Substitutions in a minibinder against an Enterococcus CPBP endopeptidase

An arginine surrounded by greasy helical surface is the most distinctive feature of this site. The target is a CPBP family intramembrane glutamic endopeptidase from Enterococcus, possibly just one domain of it, and the binder has 72 residues in three helices. All structures and outcomes here were computed, with no affinity measured.

Target: RSPQNDSVVLFSVIVIAPIREELVYRYLFLSITDSNWLKLVYGLVSTGFFFYGHSFTYGGNLYAMTQVLFLTLATTYLYVKTNNILPAIMLHSSYNLFLLSLSIAQ

Starting binder: ERRRIRRRAIEILFRLFVRMMTSDGKSPDAQAFAYLAGGPDDGHYEYTEEDARADPATLEALRLVLELQAEE

Backbone model:
Amino acid sequence: RSPQNDSVVLFSVIVIAPIREELVYRYLFLSITDSNWLKLVYGLVSTGFFFYGHSFTYGGNLYAMTQVLFLTLATTYLYVKTNNILPAIMLHSSYNLFLLSLSIAQ
Amino acid sequence: ERRRIRRRAIEILFRLFVRMMTSDGKSPDAQAFAYLAGGPDDGHYEYTEEDARADPATLEALRLVLELQAEE
């Protein structure tokens, strides 16, 4: 573990990853249809993939998985409500920063 | 023009999605977070050359999507 690697990873987690994850899991899945029914269906599928990608990393930690679920619901709501990906990205970035701050404080 | 921008954005995002899914069910973004936070997997993560290539693609996709949203 090196200071240079940690700086790059920190930038990725706070800035790049929220952008990438929201674009992939919200924009890609939800922007391809105008139907509210299909948005619901695709939103559930997207949530499943997002949850899957995080479940193995967290090893079944219920607190972590619940936090991922709440983040997914909030960012999906923001994207759908505003028709703008930026609020979802900003919430995701702020959430990641908050969790890292709590982790560091321990 | 709008159709071309949208097609390019979707193409980039699908490639990023495939990359995220082929990480043995461990999202690189989730691994990076766990590494910094001291998660259950000891947070063994190193920023790779593949990560360095994916980050510019992410920013390009963001630019295209923001352009599409601005045209509405």

The arginine, target R20, formed salt bridges with binder D29 and D55 and a hydrogen bond with binder T58. Around it, the binder's first helix covered target V24, Y25 and L28, its second met target V13, L99 and L100, and its third lay along target I16 and I19.

Each mutant was made from the running best and compared with it. Below, residues belong to the binder unless marked as the target's.

1. E46T and V65Y changed a loop glutamate that grazed target N5 and a third-helix valine resting on target L23 and Y27. The mutant was predicted to bind far more weakly and was dropped. No reliable binding pose emerged, so crowding by the larger tyrosine was only a guess.

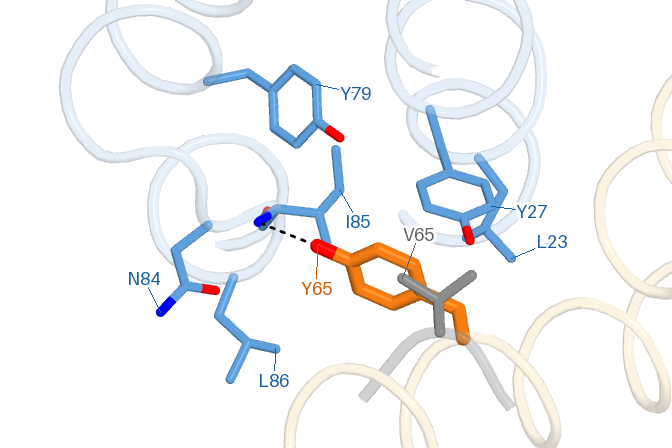
V65Y near target L23, Y27 and I85, with the old side chain gray, the new one orange and target residues blue. The close-ups each come from a single predicted structure, whose polar contacts are dashed; the text follows the consensus of the predictions, so the two can differ.

2. K26G removed a loop lysine lying against target F56, Q31R replaced a glutamine that brushed target T57, and H44E altered a residue with no lasting contact. Predicted binding was improved, making this the running best. G26, R31 and E44 only skimmed the target. Glycine may have eased the turn, or E44 may have been drawn toward nearby target R1.

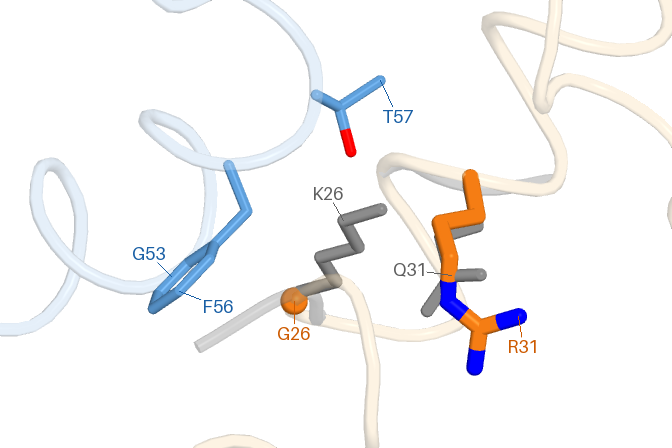
K26G and Q31R beside target G53, F56 and T57.

3. R6K changed a hydrogen-bond donor to the backbone of target S31. In the second helix, F33M replaced a ring nestled among target V13, N96, L99 and L100, and A34Q an alanine grazing target T57 and Y58. Computed binding went down, and the set was discarded. K6 kept its bond, Q34 leaned on target T57, and M33 lost target V13, but no single cause could be isolated.

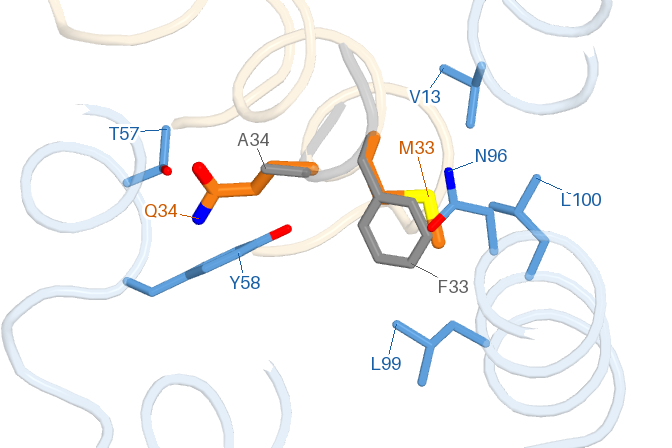
F33M and A34Q with target V13, T57, N96, L99 and L100.

4. F17Y added a hydroxyl to a first-helix ring seated against target V24, Y25, F29 and F49. With it came E46I, at the edge of target N5, and Q69D, replacing a hydrogen-bond partner of target N84 and the backbone of target I85. The mutant was expected to be a weaker binder and was set aside. Y17 lost target F49, and neither I46 nor D69 held a contact. Aspartate was probably too short for glutamine's bonds.

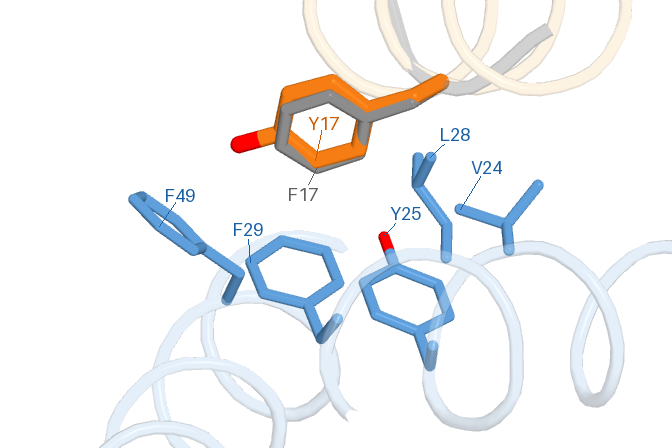
F17Y among target V24, Y25, F29 and F49.

5. F33M returned to the patch around target V13 and L99, now with E46V beside target N5 and P56E at a third-helix position without steady contact. This combination was predicted to bind more tightly and became the running best. M33 kept all the ring's partners, V46 barely reached the target, and E56 made no lasting contact. The contacts did not explain the gain, and the opposite outcome of mutant 3 suggested that the accompanying substitutions mattered.

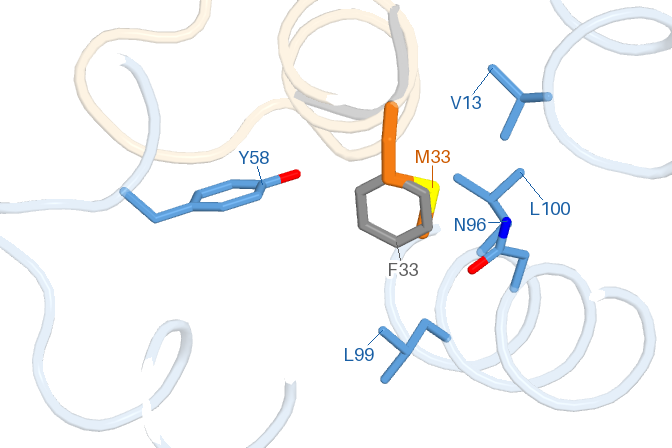
F33M facing target V13, N96, L99 and L100.

6. A37L enlarged a second-helix alanine whose backbone bonded to target S103, while E72Q neutralized the last residue, by then without a steady partner. Computed binding went up, and both were carried forward. L37 gave up the backbone bond but settled against target L99 and L100. Since Q72 stayed clear, covering those leucines with another hydrophobic side chain was the likelier cause.

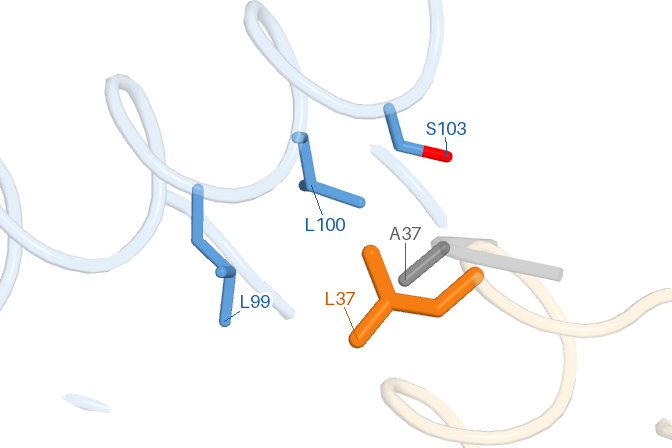
A37L next to target L99, L100 and S103.

7. M21Y changed a first-helix contact with target F49, M33N the methionine among target V13, N96, L99 and L100, and Y35K a tyrosine bonded to target D6. Predicted binding was sharply reduced, so the running best stood. Y21 gained hydrogen bonds to target Y25 and the backbone of target F49, but N33 retained only glancing contacts and K35 none. Lost packing along the second helix probably outweighed the new bonds.

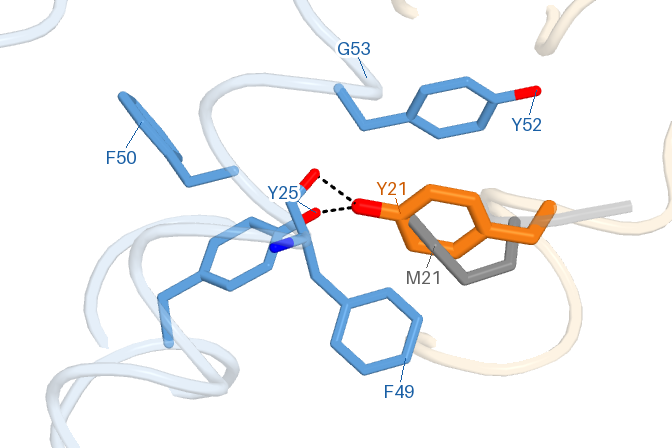
M21Y with target Y25, F49 and Y52.

8. M33Y put a phenol in place of the methionine by target V13 and L100, and T58E replaced the threonine that bonded to target R20 and lay on target I16 and I19. The pair was expected to make a much weaker binder and was rejected. Y33 shifted toward target H54 and Y58, keeping only target L99 of its old partners. E58 formed a salt bridge with target R20 while D29 lost its own, suggesting that the acids competed.

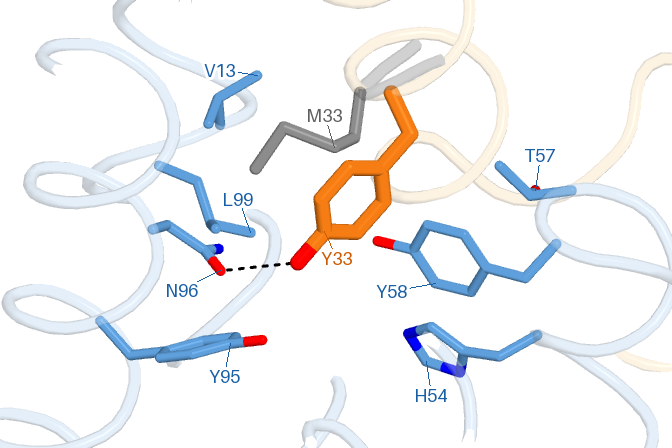
M33Y near target V13, H54, Y58 and L99.

9. M20L altered a first-helix methionine spanning target R20, V24 and Y25. Y47N replaced a loop tyrosine that touched target V8 and bonded through its backbone to target N5, and L68F a leucine skimming target Y27. Computed binding fell steeply, and none was kept. L20 no longer reached target R20, N47 lost the bond and most of its packing, and F68 added nothing. Shorter side chains may have loosened both regions.

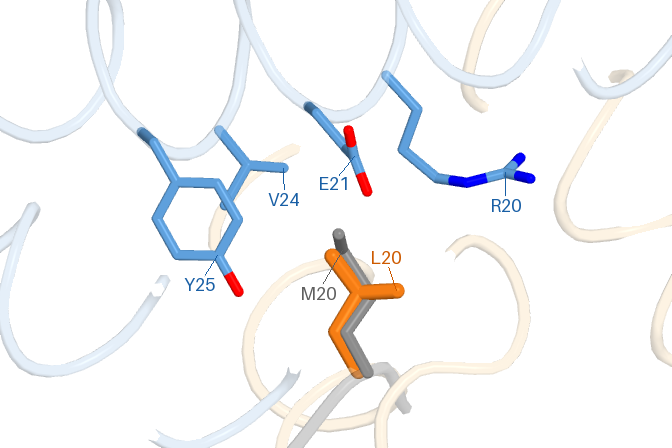
M20L against target R20, V24 and Y25.

10. R6V removed the bond donor to target S31, A32W enlarged an alanine just touching target V9 and V13, and V65M lengthened the contact with target L23 and Y27. The mutant was predicted to bind much more weakly and was abandoned. V6 merely brushed target Y27, whereas M65 kept valine's partners. W32 pressed on target V9 and may have displaced its neighbors, since Y35 and Y45 lost their bonds to target D6 and N5.

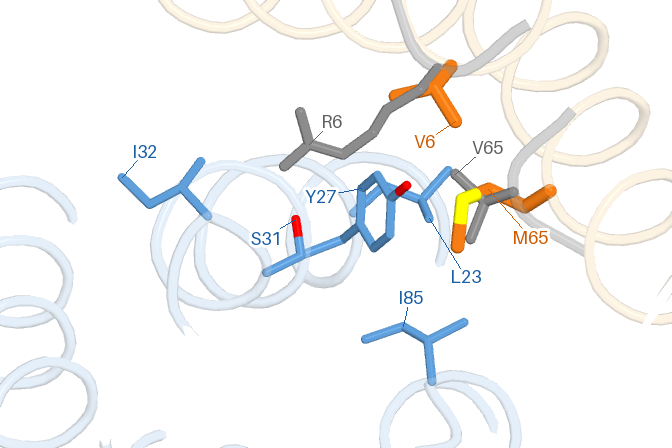
V65M and R6V with target L23, Y27 and S31.

11. R6P changed the arginine bonded to target S31, L16R a leucine lying on target R20, and M33G the methionine by target L99 and L100. Predicted binding was reduced, leaving the running best in place. P6 traded the bond for packing on target Y27, R16 brought positive charge next to target R20, and G33 vacated its patch. Repulsion, lost packing or weakened helices could each have contributed.

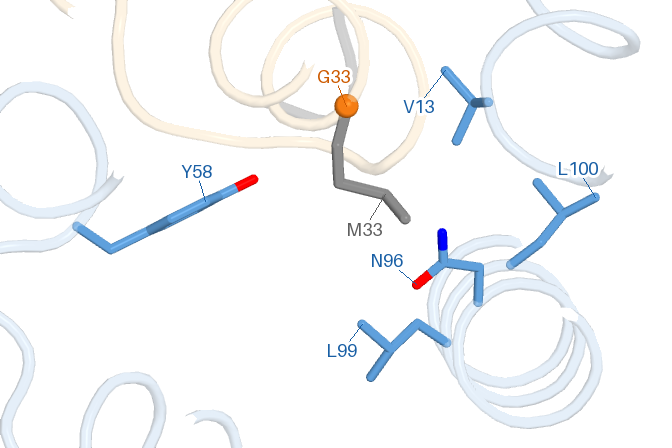
M33G opposite target V13, N96, L99 and L100.

12. M21L changed the contact with target F49, L37H the leucine on target L99 and L100, and T58E the threonine bonded to target R20. The result was expected to be a far weaker binder and was not retained. L21 held its partner, but the more polar H37 left the leucines for target Y58. E58 again bridged to target R20 as L16 lost hold of it, hinting that a longer side chain disturbed the packing there.

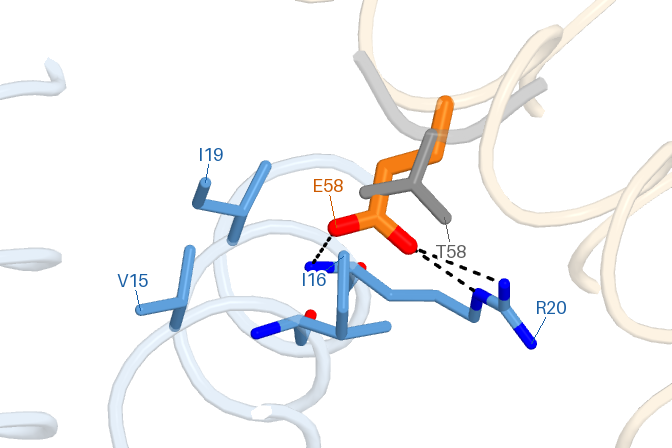
T58E beside target I16, I19 and R20.

13. A30Y enlarged a second-helix alanine against target H54, L37F the leucine on target L99 and L100, and Y47T replaced the tyrosine engaging target N5 and V8. Computed binding went down markedly, and the mutant was discarded. Y30 gained a hydrogen bond to target H54 and F37 added target S103, while T47 detached. The loosened loop, or crowding by the new rings, may have cost more than those contacts supplied.

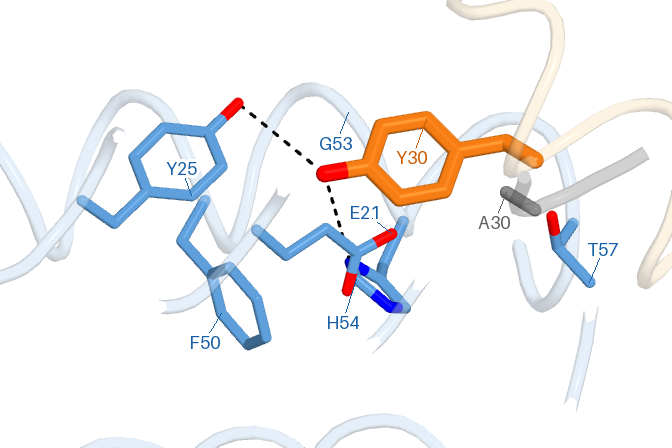
A30Y near target G53, H54 and T57.

14. A32L enlarged the alanine grazing target V9 and V13, and E44Q neutralized a loop glutamate that by now formed a salt bridge with target R1. This mutant was predicted to bind more weakly and was dropped. Q44 lost its partner, and L32 leaned on target V9 while Y45 lost both that valine and target N5. Alongside mutant 10, this suggested little spare room at position 32, though the missing charge could also have mattered.

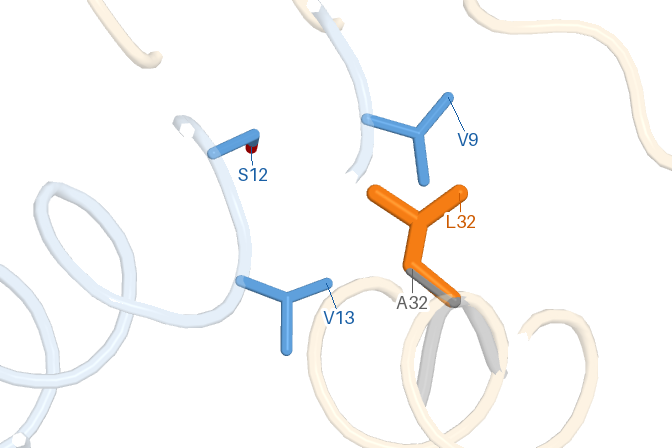
A32L with target V9, S12 and V13.

15. M20K replaced the methionine over target R20, V24 and Y25, R31S an arginine brushing target T57, and T58Q the threonine on target I16, I19 and R20. Predicted binding was greatly reduced, and nothing was carried forward. S31 remained peripheral. K20 paired with target E21 but sat near the like charge of target R20, and Q58 kept a bond to that arginine while losing its packing on the isoleucines. Polar contacts apparently made poor replacements for hydrophobic ones.

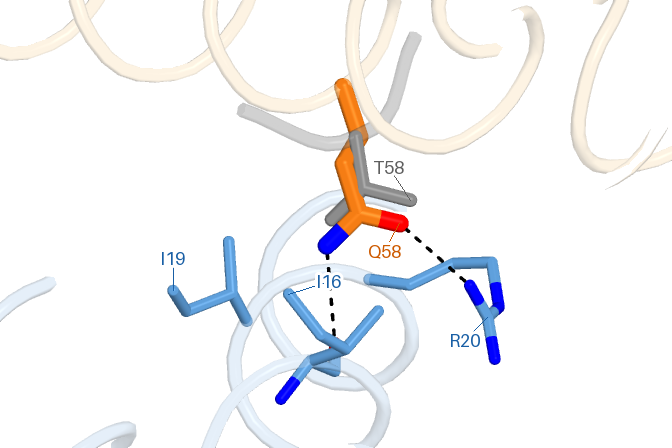
T58Q alongside target I16, I19 and R20.

16. L13F changed a first-helix leucine on target L23 and L28. In the third helix, L66Q replaced the partner of target L86, and L68H a leucine skimming target Y27. Computed binding dropped heavily, so the running best was kept. F13 added target Y27 and H68 stayed marginal, but Q66 hardly met target L86, and Q69 lost its bonds to target N84 and I85. The helix end had probably come loose without its hydrophobic anchor.

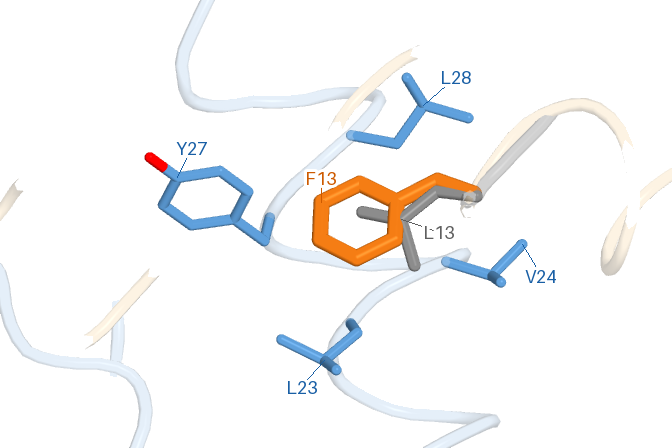
L13F among target L23, Y27 and L28.

17. G26H changed the glycine near target G53 and F56, E44D shortened the salt-bridge partner of target R1, and A61I enlarged a third-helix alanine grazing target L23. The mutant was expected to be a much weaker binder and was rejected. H26 and I61 packed against target F56 and L23 respectively, while D44 lost the bridge. Added bulk may have shifted the binder, as L16 and A30 also lost contacts.

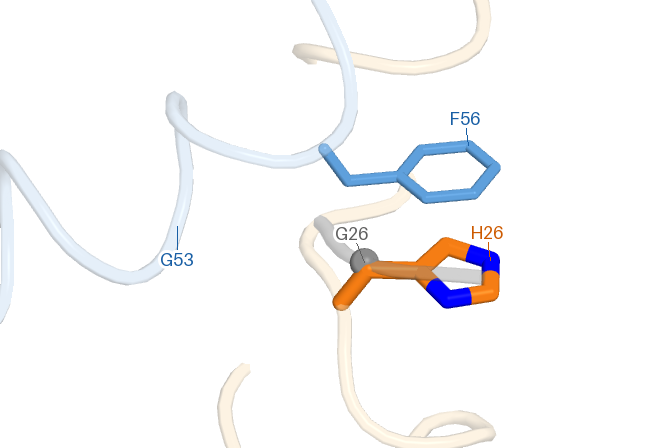
G26H beside target G53 and F56.

18. M21I altered the contact with target F49, G26A the glycine near target G53 and F56, and L59V a third-helix leucine on target I16. Predicted binding was essentially unchanged, and the running best stayed. I21 still met target F49, while A26 and V59 touched the target only lightly. These positions seemed to tolerate modest nonpolar changes, and glycine did not appear essential.

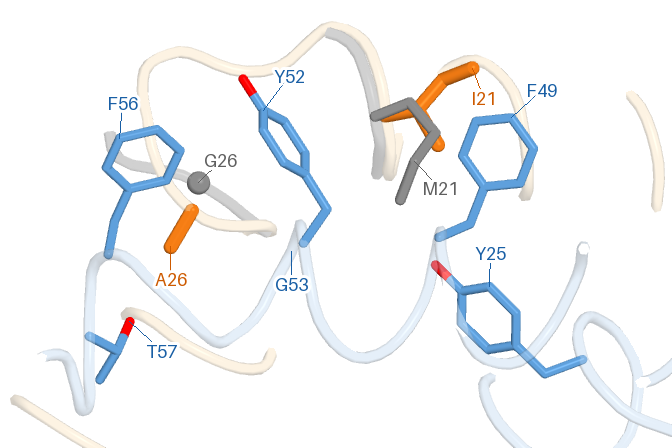
M21I and G26A with target F49, G53, F56 and T57.

19. Y47H replaced the tyrosine engaging target N5 and V8, and T58I removed the hydroxyl bonded to target R20. The pair was predicted to bind far more weakly and was discarded. H47 preserved tyrosine's contacts, whereas I58 lost the hydrogen bond and exchanged target I16 for target L23. This pointed toward threonine's mix of small size and polarity, although the substitution was never tested alone.

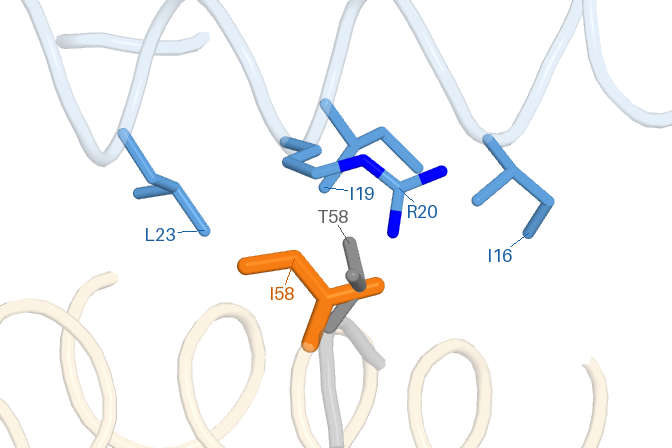
T58I with target I16, I19, R20 and L23.

The best design overall was mutant 6, carrying K26G, Q31R, F33M, A37L, H44E, E46V, P56E and E72Q. Its modelled interface was confident, and it was predicted to bind far more tightly than the starting design.

Final binder: ERRRIRRRAIEILFRLFVRMMTSDGGSPDARAMAYLLGGPDDGEYVYTEEDARADEATLEALRLVLELQAEQ

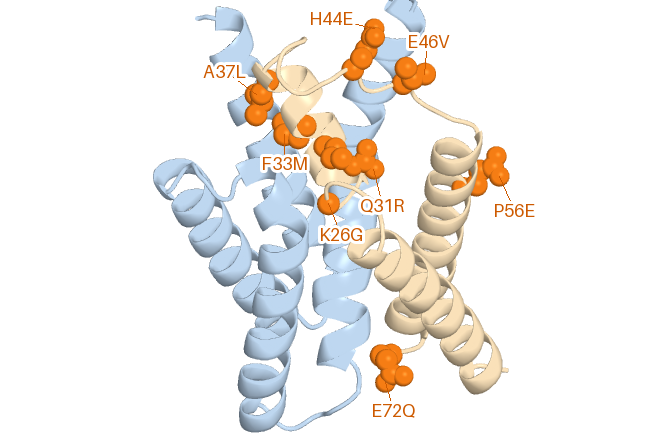
The final complex, with the target pale blue, the binder pale orange and side chains that differ from the start as orange spheres.

Because substitutions came in groups, preferences at single positions remained inferences. Around target R20, the predictions favored acids at 29 and 55, a compact hydroxyl-bearing T58, and nonpolar L16 and M20. They favored hydrophobic cover elsewhere: methionine or phenylalanine at 33 and leucine at 37 over target L99 and L100, F17 by target V24 and F49, and L66 on target L86. At the edges, they favored E44 for target R1, tyrosines at 35 and 47, and the hydrogen bonds of R6 and Q69.

The predictions argued against new positive charge beside target R20, longer side chains at 58, polar replacements in hydrophobic patches, and extra bulk at 30, 32, 61 and 65. New contacts often came with weaker predicted binding when established ones were lost.